# Nanobody mutations at the interface with a PepSY-like domain

The target is a beta-lactamase-inhibitor-like PepSY-like domain-containing protein from a Chitinophagaceae bacterium.

Target sequence: MATVALTVSAFAADVNKVSYRAIKHFTAEFKAAENVKWEVKEQFTRARFMYDGIPMEIYYSTDGELIGTSRLVQFESLPTRALVSLKERYKGYDFAEVIYFEHAQEGTHFYITAIKDGIKKVLKVDTEGSVSVFTKY

Starting nanobody, numbered sequentially along the chain: QVQLQESGGGLVQAGGSLRLSCAASGTILRILAMGWYRQAPGKERELVAGIFFGGYTTYADSVKSRFTISRDNAKNTVYLQMNSLKPEDTAVYYCAADPLGGGYDDYWGQGTQVTVSS

Co-folded model of the target and the binder:
Amino acid sequence: MATVALTVSAFAADVNKVSYRAIKHFTAEFKAAENVKWEVKEQFTRARFMYDGIPMEIYYSTDGELIGTSRLVQFESLPTRALVSLKERYKGYDFAEVIYFEHAQEGTHFYITAIKDGIKKVLKVDTEGSVSVFTKY
Amino acid sequence: QVQLQESGGGLVQAGGSLRLSCAASGTILRILAMGWYRQAPGKERELVAGIFFGGYTTYADSVKSRFTISRDNAKNTVYLQMNSLKPEDTAVYYCAADPLGGGYDDYWGQGTQVTVSS
């Protein structure tokens, strides 16, 4: 019974389960990608890889349509306007790691978790440095 | 660490409706893709509905048109509106969150029982 309860996850060898549409797009866009690891999940398909020494992730719908790409960046990689704005408007907050996300449909943004006294906000920063509270869908 | 808390399960008659909620709390270090999974006795866990950051949604074929997933990003809460419930929907429903933009492991809730009577 215990062995029946165990679920084997296929992390590194999922490529045979990846939709053709996703594979075609990935190989065309990231020809020099290294250490590519596919994960086929029920909600989406994800590839983690190195490109020119930079760890990256790319996300596809179950039908193989591009959702977007992401990587971590340093806080100092934010536009100067955003850095100034964060220090002025969010004085006393701690900032978590910065996610650079290129949505296929929503455009490119940085996402930052700002924390003060247990209160958390996710901030959205556009490429021109405007900072807003990420509030809903 | 992120903690997930499900609520809204219970007993309902066939044809009825329930609304499940899943609140993410704790230190949120990444944006999350969130979803609902279910497991009936003796069956494998299956995706019911998922919502990706940015609004992309997906549904299991067996629940399309009956269930609707939504998300309140300001509250980091995901909802599953379940309409026209069938006895086959009886299961433990789990909220899960996948951190985007890094190699973090998934987060899972403890589950909430949904029982649909004939």

All structures and changes in binding described here are computational predictions, not measurements.

## CDR1 and the neighbouring CDR2 loop

With serine in place of Gly35 in the binder's CDR1, the first variant ranks worse than the starting design. Like glycine, serine only grazes the target's Gln43. Contacts shift elsewhere, and the binder's Gly101 and Gly102 lose backbone hydrogen bonds to the target's Tyr59 and Glu57, respectively. The added side chain may disturb the seating of the loops, and it is not retained.

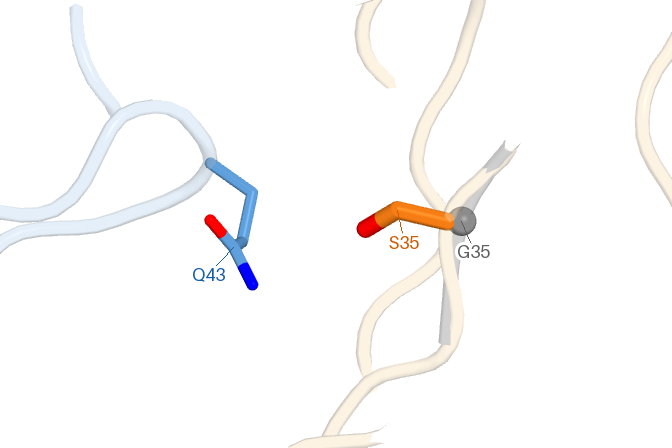
Serine in place of Gly35 near the target's Gln43, with the old binder overlaid on the new pose (old residue gray, new orange, target blue). Each close-up shows one of several predicted models, with close polar atoms joined by dashes; a bond that most other predictions lack is treated as absent in the text.

Leucine in place of Phe53, in CDR2, leaves the ranking essentially unchanged. Leucine keeps the ring's contacts with the target's Tyr111 and Phe134, reaches its Phe101 and forms a backbone hydrogen bond to its His103, while the binder's Ile31 loses its aromatic partners. This patch appears to accept either hydrophobic side chain. Phe53 stays.

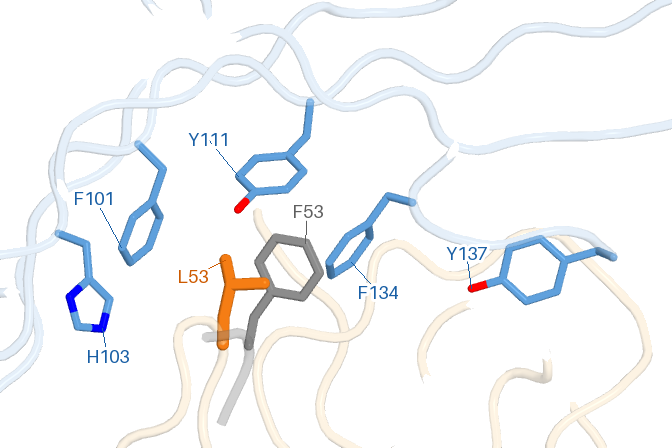
Leucine in place of Phe53, with the target's Phe101, His103, Tyr111, Phe134 and Tyr137.

A variant combining tyrosine in place of Ile31 with serine in place of Gly35, both in CDR1, ranks far worse. No reliable binding pose emerges, so the new contacts cannot be read. Ile31 lies against the target's Phe101 and Tyr111, where tyrosine could be too bulky, but the serine is already unfavourable alone.

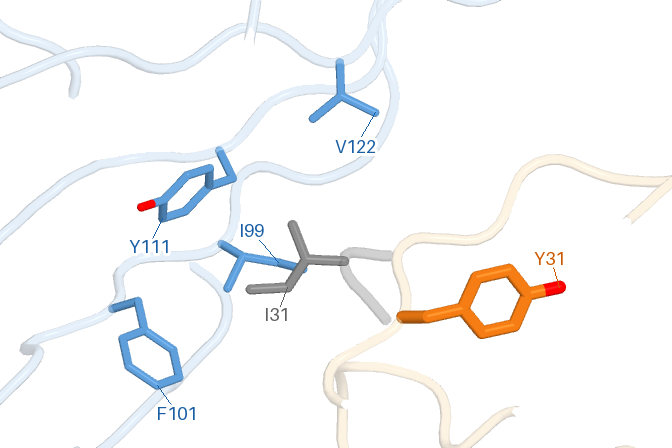
Tyrosine in place of Ile31, with the target's Ile99, Phe101, Tyr111 and Val122.

## CDR3 and the target's basic residues

Arginine in place of Gly35, together with lysine in place of Asp106 in CDR3, also ranks far worse and leaves the pose uncertain. Asp106 forms a salt bridge with the target's Lys41, which a lysine would be expected to repel. Arginine meanwhile adds bulk and charge near the target's Gln43. Either mutation could be responsible.

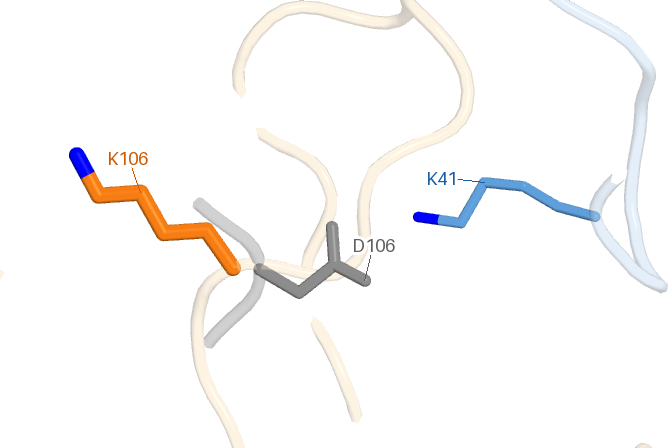
Lysine in place of Asp106 near the target's Lys41, with the variant overlaid on the earlier design's pose.

Threonine in place of Asp98 and leucine in place of Pro99, both in CDR3, give a variant that ranks better and becomes the best design so far. Threonine gives up aspartate's salt bridges to the target's Lys41 and Arg46, but rests against Lys41 and keeps the contact with Phe44. Proline only brushes the target's Arg46 and Tyr59, whereas Leu99 forms a backbone hydrogen bond to Arg46. The binder's Leu32 and Ala33 also settle against the target's Phe44, although Ile31 loses its aromatic contacts. Removing proline frees a backbone NH and relaxes the loop, which may help, but the two mutations are not tested separately.

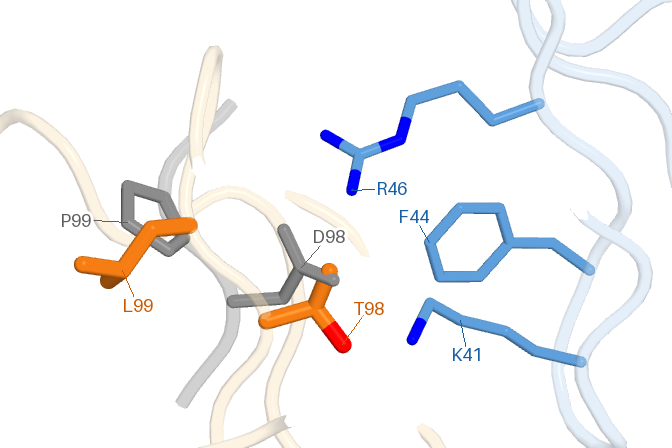
Threonine in place of Asp98 and leucine in place of Pro99, with the target's Lys41, Phe44 and Arg46.

## CDR2 and the middle of CDR3

Valine in place of Phe52, in CDR2, ranks worse than this new best design. The phenyl ring spans the target's Phe44, Tyr59, Ile67 and Phe101, of which valine reaches only Phe44. Backbone hydrogen bonds to the target's Lys41, Glu42 and Gln43 disappear as well. Valine is probably too short for this hydrophobic surface.

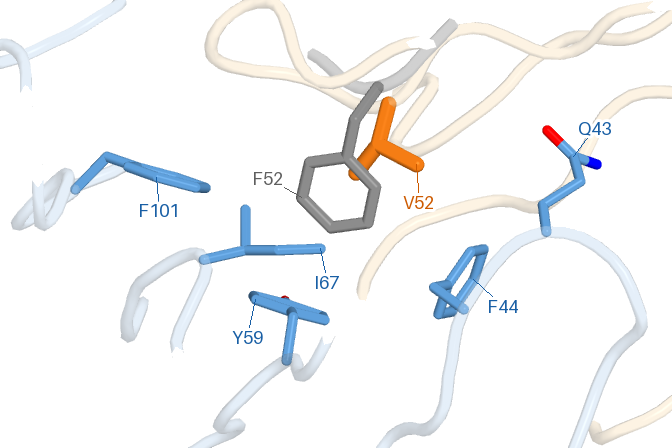
Valine in place of Phe52, with the target's Gln43, Phe44, Tyr59, Ile67 and Phe101.

The ranking is far worse with glycine in place of both Ile51 in CDR2 and Leu100 in CDR3. In the best design so far, these side chains touch the target's Tyr137 and Ile99, respectively. Gly51 makes backbone hydrogen bonds to the target's Gln43 and Tyr137, but Gly100 has only marginal contacts, and the binder's Asp105 comes close to the like-charged target residue Glu39. Lost hydrophobic surface and greater flexibility may both contribute.

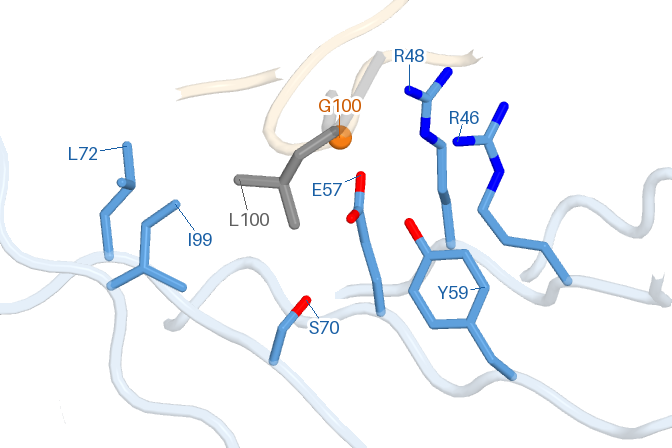
Glycine in place of Leu100, with target residues including Arg46, Arg48, Glu57, Tyr59 and Ile99.

Histidine in place of Phe52, paired with leucine in place of Gly54, likewise ranks far worse, with no dependable model of the complex. Histidine brings a more polar ring to the hydrophobic surface that Phe52 covers. Leucine adds a branched side chain where glycine skirts the target's His103 and Glu106. The cost cannot be divided between these CDR2 mutations.

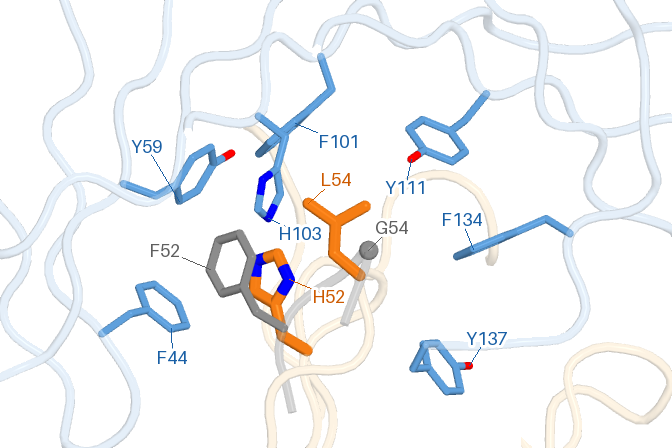
Histidine in place of Phe52 and leucine in place of Gly54, with target residues including Phe44, Tyr59, Phe101 and His103.

With phenylalanine in place of Gly101 in CDR3, the variant ranks better and takes over as the best design so far. Glycine offers only a backbone hydrogen bond to the target's Glu57. Phenylalanine preserves that bond and lays its ring against the target's Pro55, Met56, Glu57, Ser70, Arg71 and Leu72. The binder's Gly103 and Tyr104 also engage the target's Arg48, although Tyr104 loses a backbone bond to Lys41. The gain most likely comes from covering a stretch of the target's strands that glycine leaves bare.

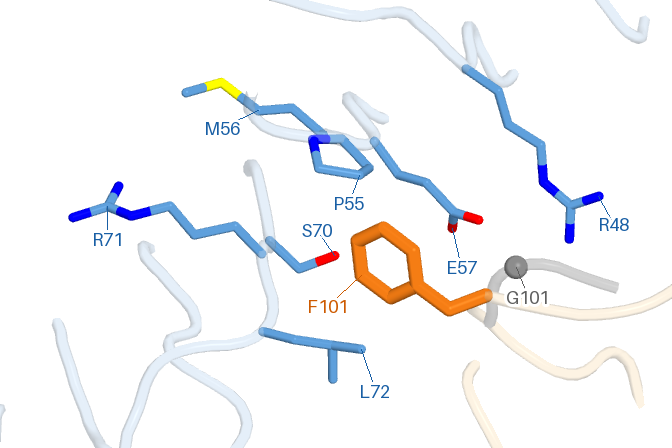
Phenylalanine in place of Gly101, with the target's Arg48, Pro55, Met56, Glu57, Ser70, Arg71 and Leu72.

## The flanks of the hydrophobic surface

Glycine in place of Ala33 in CDR1, combined with histidine in place of Tyr104 in CDR3, ranks worse. Alanine's methyl group touches the target's Phe44, whereas glycine has no lasting contact. Tyrosine lies against the target's Glu39 and Arg48, which the smaller histidine hardly reaches. Both mutations remove packing, so either could account for the decline.

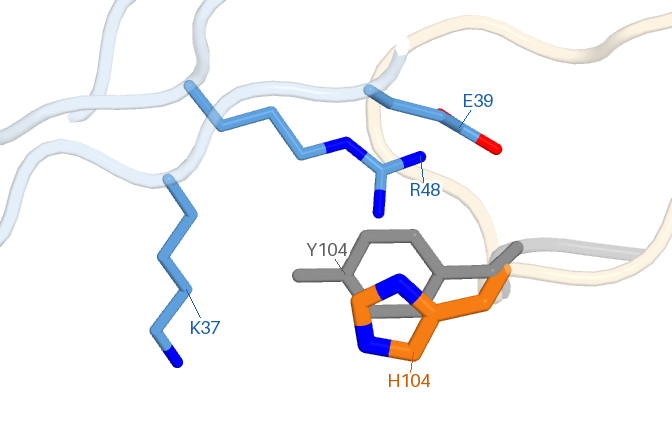
Histidine in place of Tyr104, with the target's Lys37, Glu39 and Arg48.

Glycine in place of Arg30, in CDR1, also ranks worse. The salt bridge to the target's Glu97 is lost, and glycine makes no persistent contact. The adjacent binder residue Leu29 also leaves the target's Ile99, Tyr111 and Val122. Arginine therefore seems both to pair with the acidic side chain and to help position the loop.

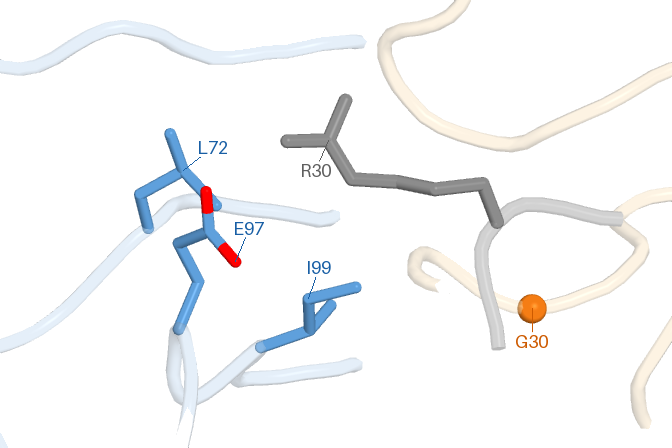
Glycine in place of Arg30, with the target's Leu72, Glu97 and Ile99.

Methionine in place of Phe52 makes no appreciable difference to the ranking. It misses the target's Phe101 but, unlike valine, still reaches Tyr59 and Ile67 as well as Phe44. A long, flexible hydrophobic chain can apparently stand in for the ring. Phe52 is kept.

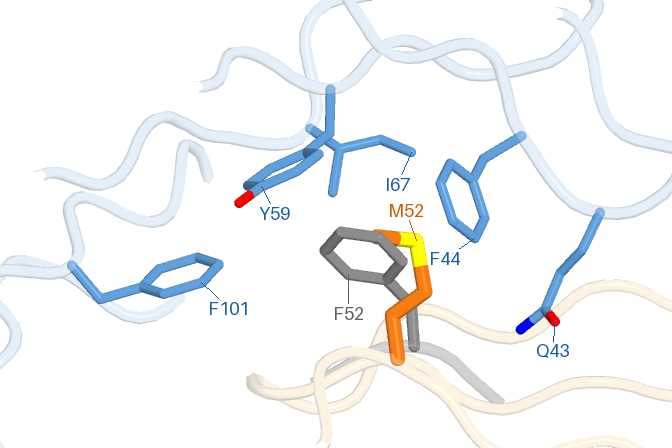
Methionine in place of Phe52, with the target's Gln43, Phe44, Tyr59, Ile67 and Phe101.

A CDR2 variant with isoleucine in place of Gly50 and aspartate in place of Gly54 ranks far worse. Both make closer contact than the glycines: isoleucine with the target's Gln43 and Phe44, and aspartate with its His103. However, the binder's Ala33 loses the target's Phe44, and its Met34 loses a backbone bond to Gln43. Isoleucine may crowd these neighbours, or aspartate may be repelled by the target's Glu106.

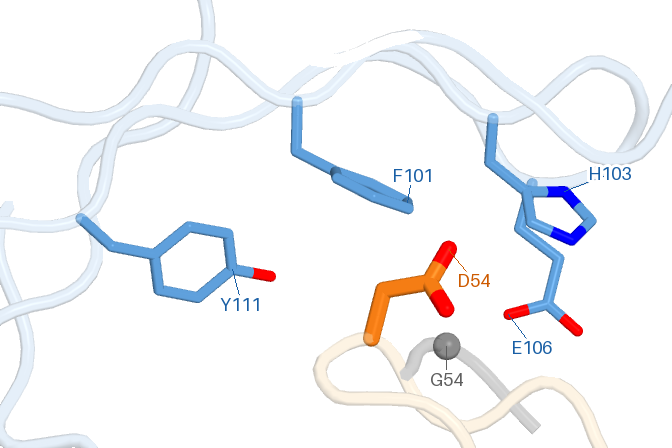
Aspartate in place of Gly54, with the target's Phe101, His103, Glu106 and Tyr111.

The ranking holds roughly level with valine in place of Ile28 in CDR1. The shorter side chain loses isoleucine's contact with the target's Tyr137, which suggests that this contact contributes little. The mutation is not carried forward.

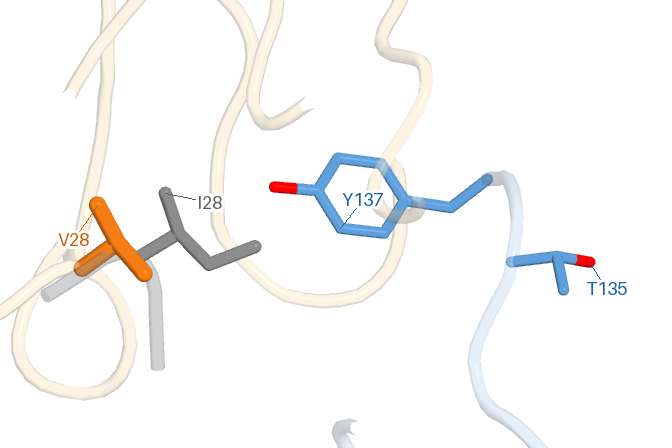
Valine in place of Ile28, with the target's Thr135 and Tyr137.

## Around the target's Ile67, Ile99 and Gln43

Alanine in place of Leu29 in CDR1, together with phenylalanine in place of Gly54 in CDR2, ranks better, and this variant becomes the best design so far. Leucine lies against the target's Glu97, Ile99, Tyr111 and Val122, whereas alanine only skims that area. Phe54 meets the target's Ile67, Phe101 and His103, extending the hydrophobic contact beside the binder's Phe52 and Phe53. The new ring plausibly outweighs the lost packing, which includes the binder's Ala33 against the target's Phe44, but neither mutation is tested alone.

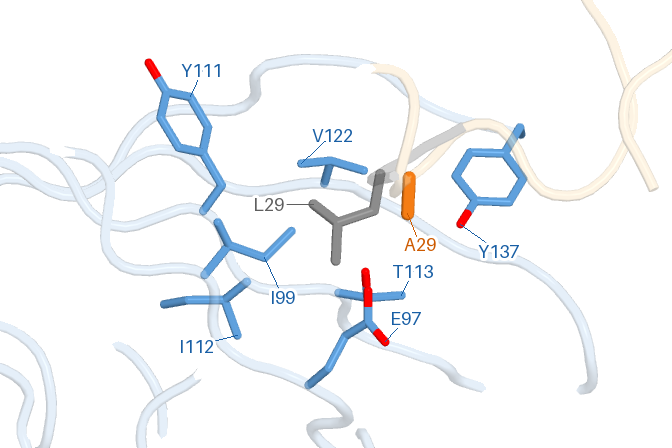
Alanine in place of Leu29, with target residues including Glu97, Ile99, Tyr111, Thr113 and Val122.

Glutamine in place of Thr58, in CDR2, ranks about level with that design and is not adopted. Threonine scarcely meets the target's Gln43, while glutamine lies against it and hydrogen-bonds to both its side chain and its backbone. These bonds may simply replace those that both residues would make with water.

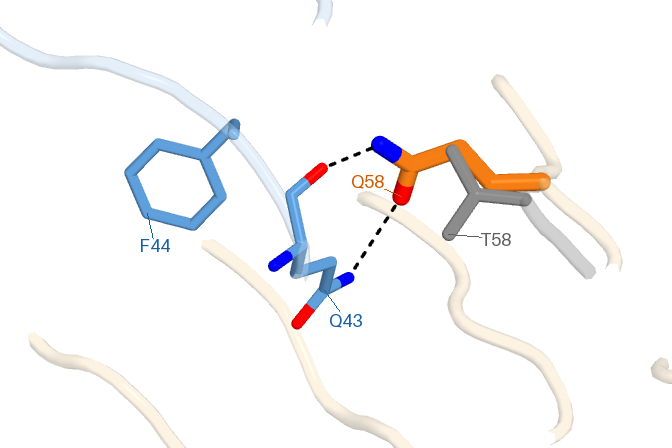
Glutamine in place of Thr58, with the target's Gln43 and Phe44.

With threonine in place of Gly35 and asparagine in place of Leu100, the design ranks worse. Threonine gains a hydrogen bond to the target's Gln43, but polar asparagine fails to keep leucine's packing against the target's Ile99. The binder's Leu47 also loses its backbone bond to the target's Glu42, and its Thr98 leaves Phe44. Both binder positions have been changed in earlier variants that ranked worse, so either may be responsible.

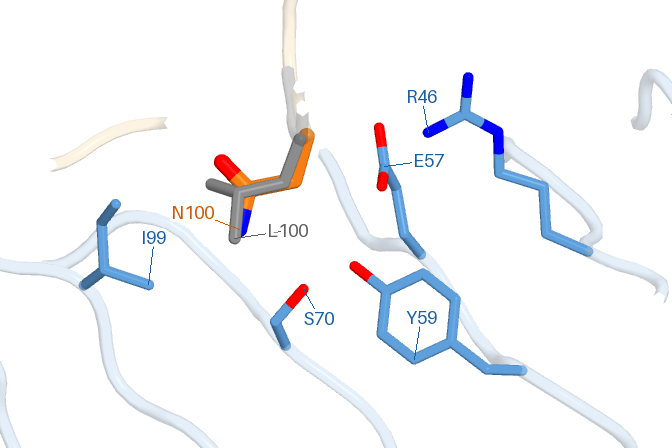
Asparagine in place of Leu100, with the target's Arg46, Glu57, Tyr59, Ser70 and Ile99.

Leucine in place of Phe52 ranks worse as well. It retains the target's Phe44 and Ile67 but loses Tyr59. Valine also misses Tyr59, whereas methionine reaches it, so reach appears to matter here in addition to hydrophobicity.

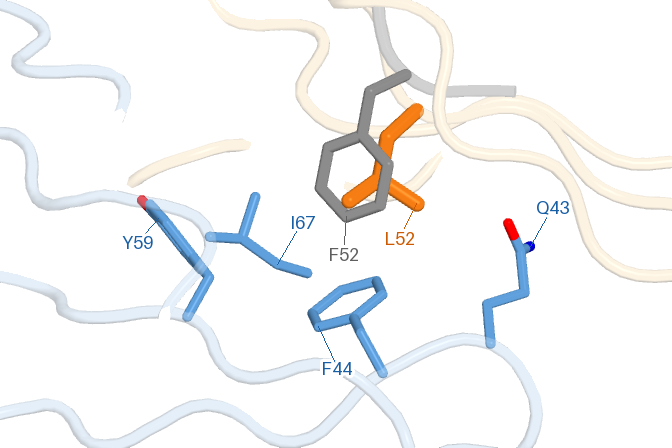
Leucine in place of Phe52, with the target's Gln43, Phe44, Tyr59 and Ile67.

## What the target wants from a binder

The best design overall carries Ala29, Phe54, Thr98, Leu99 and Phe101. It ranks far better than the starting nanobody, and its interface is predicted with confidence.

Final sequence: QVQLQESGGGLVQAGGSLRLSCAASGTIARILAMGWYRQAPGKERELVAGIFFFGYTTYADSVKSRFTISRDNAKNTVYLQMNSLKPEDTAVYYCAATLLFGGYDDYWGQGTQVTVSS

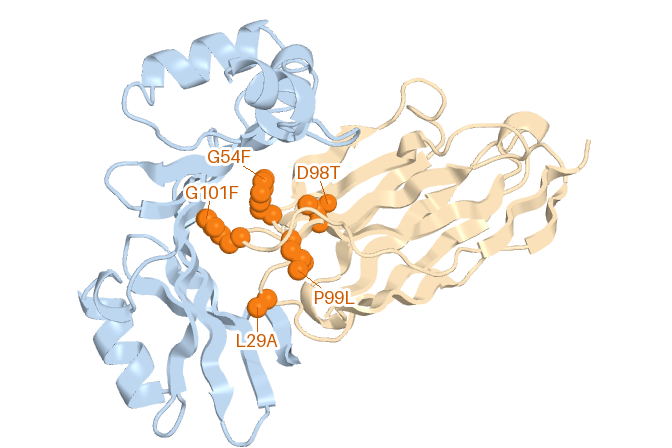
The final complex, with the target pale blue, the binder pale orange and the side chains that differ from the start as orange spheres.

The predictions favour broad hydrophobic coverage by CDR2 and CDR3. Binder position 52 needs a side chain that spans the target's Phe44, Tyr59 and Ile67, as phenylalanine and methionine do. Position 53 accepts phenylalanine or leucine against the target's Tyr111 and Phe134. Phenylalanine at binder position 101, against the target's Pro55 to Glu57 and Ser70 to Leu72, is the only mutation that ranks better on its own. Phe54 is favoured together with Ala29, and Thr98 together with Leu99.

Around this core, the predictions support keeping the binder's Arg30 opposite the target's Glu97. With less certainty, because they are changed only in pairs, they also support keeping Asp106 opposite the target's Lys41, Leu100 against its Ile99 and Tyr104 against its Arg48.

They argue against valine or leucine at binder position 52 and against replacing Gly35, since every variant that does so ranks worse. Extra hydrogen bonds to the target's Gln43 bring no predicted gain in binding.